# Side-chain swaps in a nanobody against ribosomal protein uS17

The target was bacterial uS17, an RNA-binding protein of the small ribosomal subunit.

Target sequence: MPRRILIGVVTSDKTAKTRRVEIERLVRHPRYSKIIRKKTVCHAHDENNESRVGDKVEIEESRPLSKLKRWNLIRVVEKSKSVESVANDA

Starting nanobody: EVQLVESGGGLVQPGGSLTLSCAASGSTEGINLMAWYRQAPGKKRELVAGIFDSGSTFYADSVKGRFTISRDNAKNSVYLQMNSLRAEDTAVYYCAVQSLFVDPEFHWGQGTLVTVSS

This is the structural model for those sequences.
């Protein structure tokens, strides 16, 4: 039984070790041609507080850590463009 | 649905190189991320590298500087150039994709075995 893995965007980091992660989806309206944006919200445990709002993160499904927290944050895969990660990338 | 076909695995000596390939077909609209994961015996599946549709890339720390991911959007294909291979790189390598228009969890290929041994 493989655990689910998702990559999404952190939208809240207000609580230590807890991150709200959103995964955007696009759905074609069944009757119209237009694209509808939908969101999936996951709450992930970030043990080391390594992620911040705007970061793209890898999360893995876990046993429930609390009523809402059913995911572990595995890593930050892309830091937000608003973070000064500067020339160190060179 | 999305079908993924991996190739390029095999047996290689330490210090050697391999290129893995993965072609996506079927419902490929909206693929925003293509990635490689690997799973060694007795270990959990782990990220190796990924590439967004924007061209932005990311790598596991254990492979930075040795592996390079790239993609060809016209062919819906992703590639992993693996250099300076080590015994600990031995694993089944899985292609994975995430699409905006399908289930947001990763869709996985069948895997291709890479063995790094003297």

The site lay mostly on the target's strands, where hydrophobic I5, L6, I7, I23, L26, I35 and V77 sat among charged residues such as R4, E24, R25, R28 and E78. The 118-residue nanobody met it with all three CDR loops and part of its framework. Numbering is sequential along each chain and follows no antibody scheme.

All structures and binding changes were computed, not measured, and reflect how a structure prediction model rated each variant's interface. Each step was made from, and compared with, the baseline: the best design up to that point.

## 1. F101M + P104E

This CDR3 pair was predicted to impair binding. In the starting nanobody, F101 rested against target L26 and I35, and P104 against target L6, I23 and R25. The variant could not be placed reliably, leaving its contacts unknown. Losing an aromatic ring or putting a charge near hydrophobic residues could each have been costly.

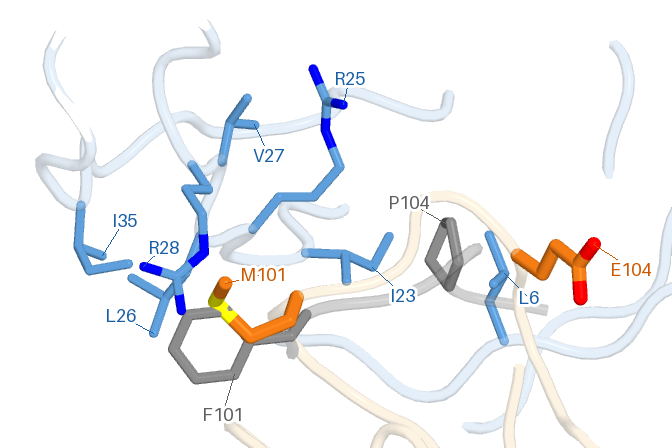
F101M and P104E near target L6, I23, R25, L26 and I35, with old side chains gray, new ones orange and target residues blue. Here and below, any dashes link polar atoms that lie close in one sampled model; the description keeps to bonds found in a majority of the models.

## 2. L33I + F106I

Predicted binding stayed about the same. In CDR1, I33 touched target I7 as leucine had. In CDR3, I106 kept the packing and backbone hydrogen bond with target I5 but no longer reached I7. Binder Y37 and F52 also lost contact with target I5 and I7, respectively, so this patch seemed to tolerate thinner packing.

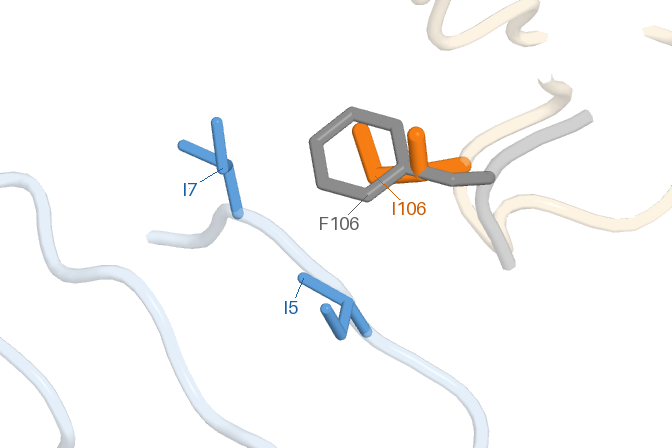
F106I beside target I5 and I7.

## 3. F58N + Q98R

This variant was predicted to bind far worse. F58 in CDR2 had covered target I7 and V77, while Q98 in CDR3 had hydrogen-bonded to the I7 backbone. No dependable arrangement emerged afterward. Asparagine offers little hydrophobic surface and arginine adds length and charge, but their effects could not be separated.

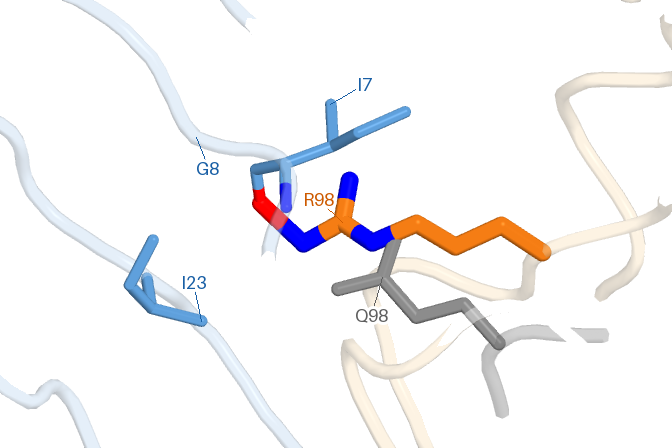
Q98R beside target I7, G8 and I23.

## 4. F58Y + P104I

These swaps were expected to make little difference. Binder Y58 kept contact with target V77 and traded I7 for packing and a hydrogen bond with target R75. Binder I104 retained proline's partners and added target T40. Preserving the ring at one position and nonpolar character at the other probably explained the tolerance.

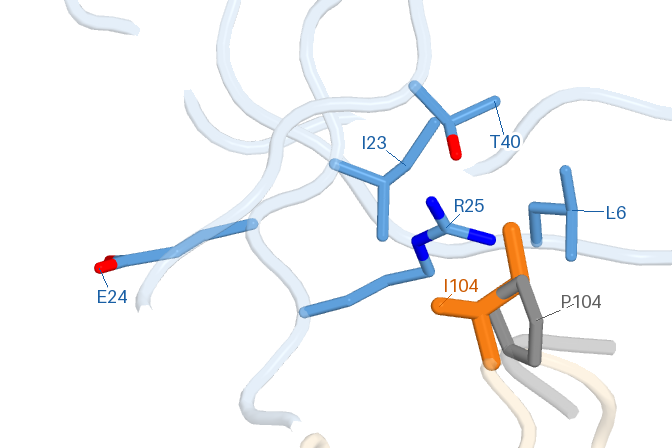
P104I among target L6, I23, R25 and T40.

## 5. E29D

Shortening this CDR1 side chain left predicted binding essentially unchanged. E29 had lacked a steady partner, whereas D29 formed a salt bridge with target R28, and binder D103 gained one with target R4. Exposed ion pairs often barely repay the cost of shedding water, which may have applied here.

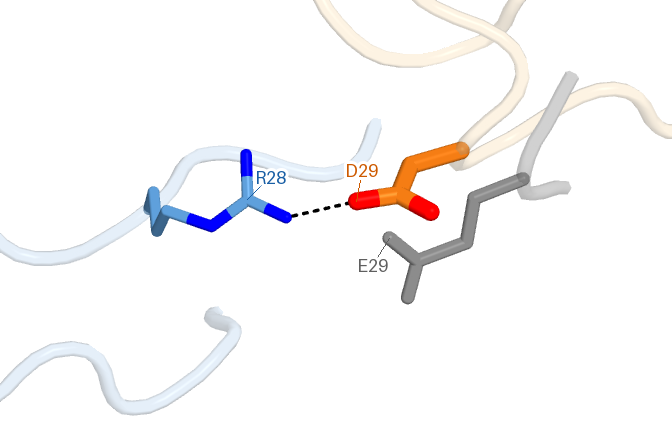
E29D beside target R28.

## 6. F58I

This CDR2 swap was expected to hurt binding. Phenylalanine had lain against target I7 and V77, and with isoleucine the nanobody's placement became uncertain. Because the swap came alone, it suggested that hydrophobicity was insufficient here: a branched side chain apparently could not replace the broad, flat ring.

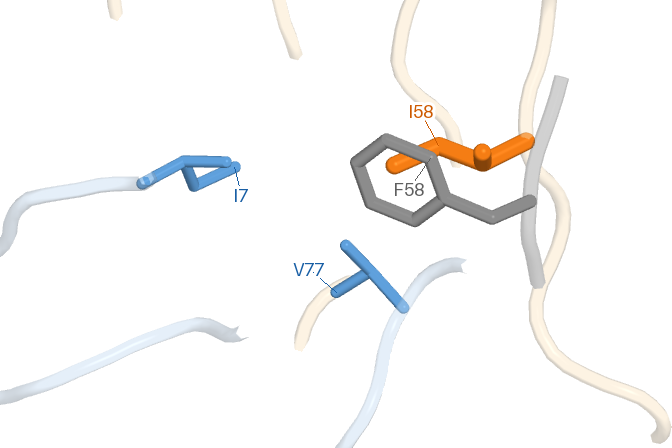
F58I beside target I7 and V77.

## 7. Q98N + F106L

The variant was predicted to bind about as well as the baseline. The shorter N98 in CDR3 lost the hydrogen bond to target I7 and only grazed that residue. Binder L106 also gave up I7 but preserved the packing and backbone bond with target I5. As in step 2, a smaller hydrophobic residue seemed adequate there.

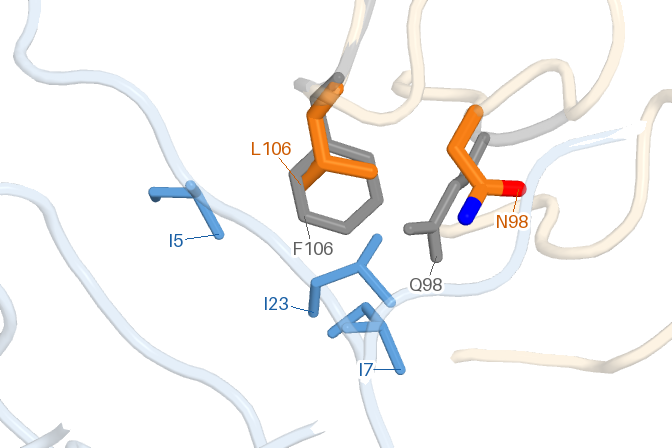
Q98N and F106L near target I5, I7 and I23.

## 8. F58V + P104Y

Together these were predicted to impair binding. The original side chains had touched target I7 and V77 from CDR2, and L6, I23 and R25 from CDR3; the new contacts could not be established. Valine plausibly shared isoleucine's shortcoming in step 6, although bulky tyrosine may also have crowded proline's niche.

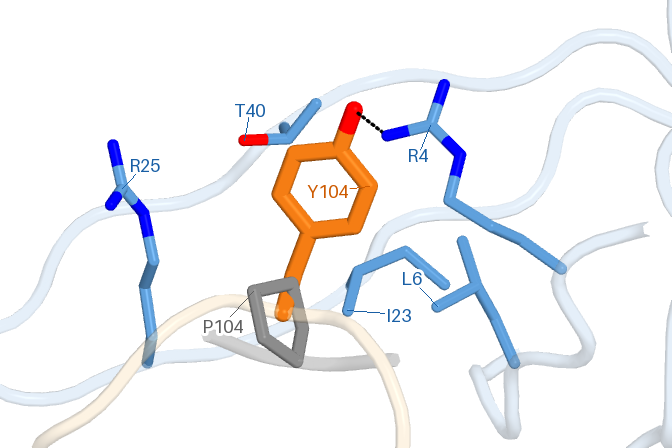
P104Y among target R4, L6, I23, R25 and T40.

## 9. Q98E + F101M

This CDR3 variant was predicted to bind worse, and its modelled position was unreliable. Glutamate cannot ordinarily donate a hydrogen bond, as glutamine may have done to the target's I7 backbone. Methionine removed the ring facing target L26 and I35. As in step 1, F101M had a companion swap, so its own cost remained unclear.

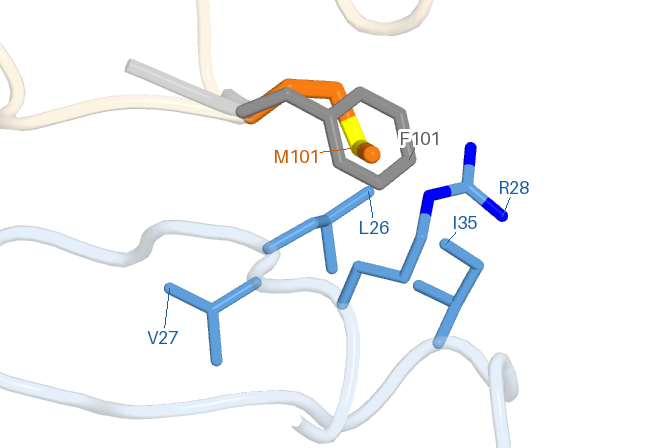
F101M near target L26, V27, R28 and I35.

## 10. S56H

This CDR2 swap was expected to neither help nor hurt. Serine had hydrogen-bonded to target E78. Histidine instead leaned against E78 and bonded to the backbone of target V77, apparently an even exchange. The starting design remained the baseline.

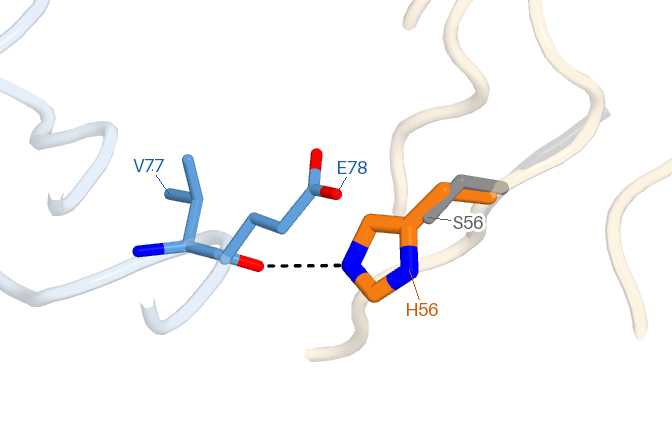
S56H beside target V77 and E78.

## 11. L100K + D103P

This CDR3 pair was predicted to improve binding greatly, and both swaps were carried forward. Binder K100 kept leucine's packing and backbone bond with target L26 while adding a salt bridge to target E24. Lysine suits such a spot because it combines a hydrocarbon stem with a charged tip.

Binder D103 had made no steady contact, and P103 only brushed target R25, but neighboring V102 gained a backbone hydrogen bond to R25. Proline may have steadied the loop, though neither swap could be credited alone.

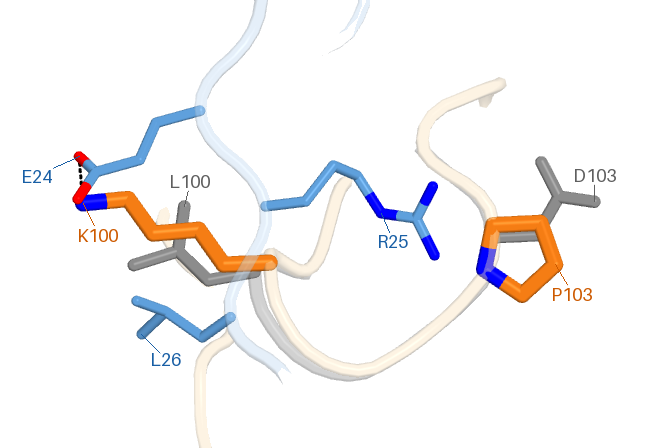
L100K and D103P near target E24, R25 and L26.

## 12. K100V + F106N

Against the new baseline, this variant was predicted to bind far worse. Its contacts were too uncertain to read. Valine could not reproduce lysine's salt bridge to target E24, and asparagine put a polar group where phenylalanine had covered target I5 and I7. Either could have unsettled CDR3's backbone pairing with the target.

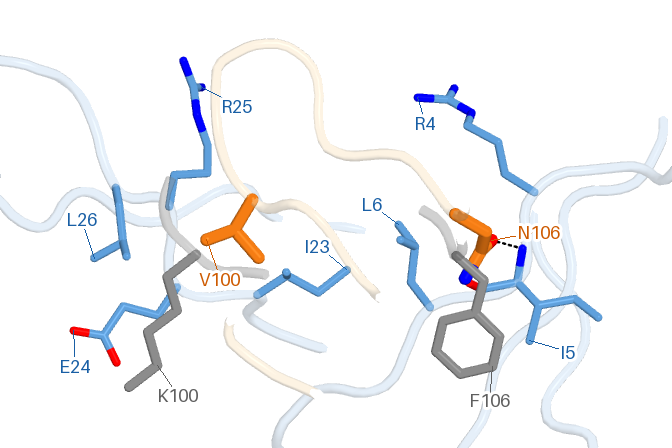
K100V and F106N near target I5, L6, E24 and L26.

## 13. F101D

This single CDR3 swap was expected to hurt binding severely. The ring that had met target L26 and I35 became a short carboxylate, and no trustworthy complex resulted. Lost hydrophobic contact and the cost of burying a charge were the likely reasons.

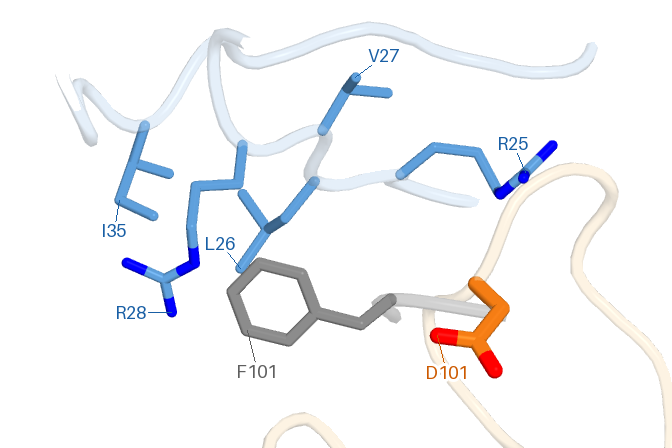
F101D, overlaid on the baseline's pose, near target L26, R28 and I35.

## 14. E105D

This conservative CDR3 swap was predicted to impair binding. Aspartate kept the salt bridge with target R4 but lost glutamate's packing against it. The backbone bonds from binder V102 to target R25 and from binder F106 to target I5 also disappeared. The shorter side chain may have pulled the loop out of alignment.

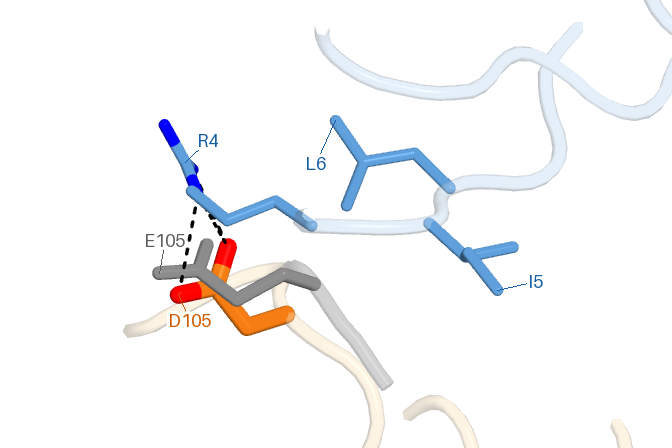
E105D beside target R4, I5 and L6.

## 15. F58H + P104A

This pair was predicted to make binding far worse. In the baseline, binder F58 contacted target I7 and V77, and binder P104 contacted target R25; the variant had no convincing placement. Histidine is smaller and more polar than phenylalanine, and alanine lacks proline's rigidity, so both could have contributed.

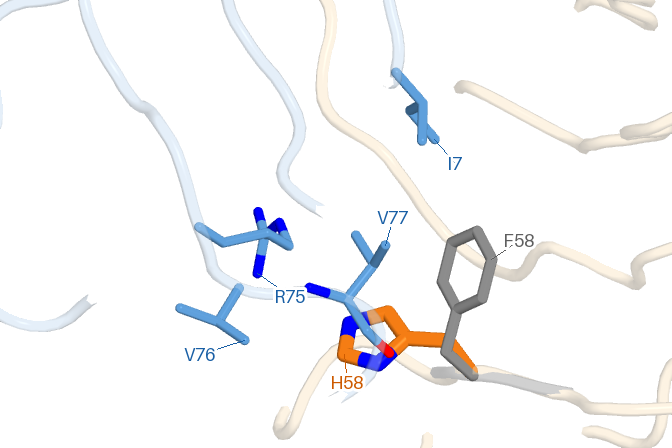
F58H, overlaid on the baseline's pose, near target I7, R75 and V77.

## 16. V102L

This CDR3 swap was expected to help binding and joined the baseline. Leucine kept valine's backbone hydrogen bond to target R25. Elsewhere, binder P104 gained contact with target T40, while binder E105 lost its salt bridge to target R4. The loop may have settled differently, but the contacts did not clearly explain the gain.

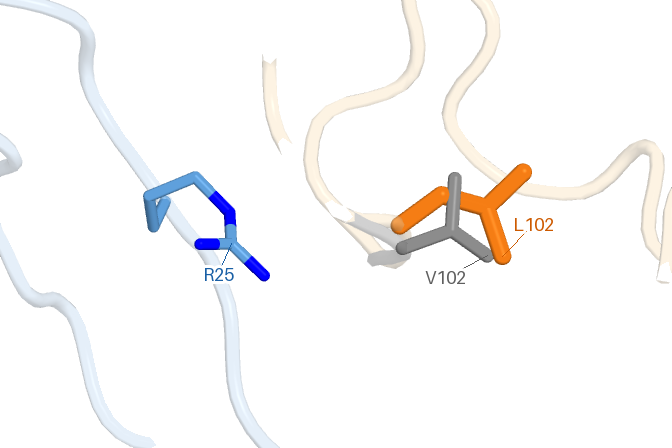
V102L beside target R25.

## 17. F58D + L102I

These swaps were predicted to impair binding sharply, leaving the nanobody's position in doubt. Aspartate put a charge where the CDR2 ring had covered target I7 and V77. Isoleucine introduced branching beside the CDR3 backbone that had bonded to target R25. Step 6 made the lost ring a suspect without clearing L102I.

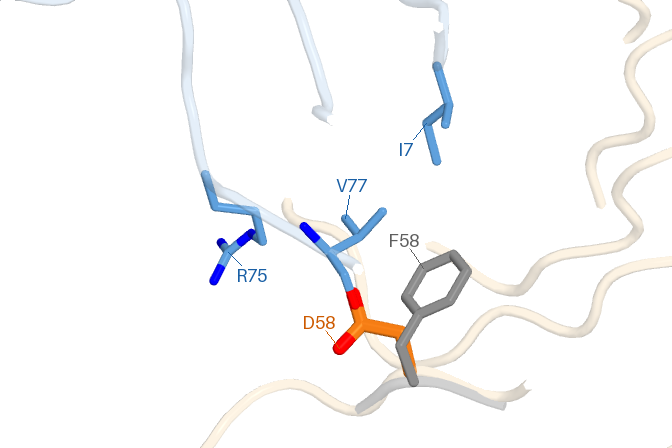
F58D, overlaid on the baseline's pose, near target I7, R75 and V77.

## The resulting design

The best design carried L100K + V102L + D103P and was predicted to bind far better than the start, with moderate confidence in its modelled interface.

Final nanobody: EVQLVESGGGLVQPGGSLTLSCAASGSTEGINLMAWYRQAPGKKRELVAGIFDSGSTFYADSVKGRFTISRDNAKNSVYLQMNSLRAEDTAVYYCAVQSKFLPPEFHWGQGTLVTVSS

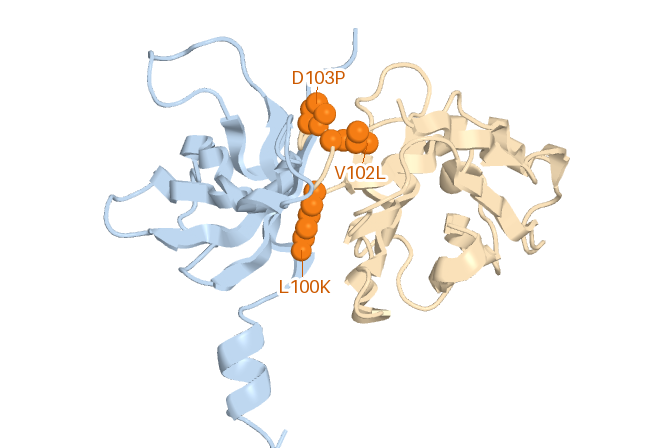
The final complex, with the target pale blue, the nanobody pale orange and side chains that differ from the start as orange spheres.

## What this target wants from a binder

The predictions favored a CDR3 that paired its backbone with target L26 and I5, through binder positions 100 and 106. The best loop combined lysine at 100, reaching target E24, with leucine at 102 and proline at 103. At binder position 105, glutamate fared better than aspartate, apparently for its length, since the salt bridge proved dispensable.

They also favored phenylalanine at binder position 101, against target L26 and I35, and a six-membered aromatic ring at binder position 58, against target V77. Other binder positions were more forgiving: in paired swaps, 104 accepted isoleucine, 106 isoleucine or leucine, and 98 asparagine. Framework Y37, K44, L47 and W108 supported the interface but were never varied.

The predictions argued against an aliphatic residue at binder position 58 or an acid at 101 and, less directly, against small polar or charged groups facing the hydrophobic patches. New contacts at binder positions 29 and 56 brought no predicted benefit.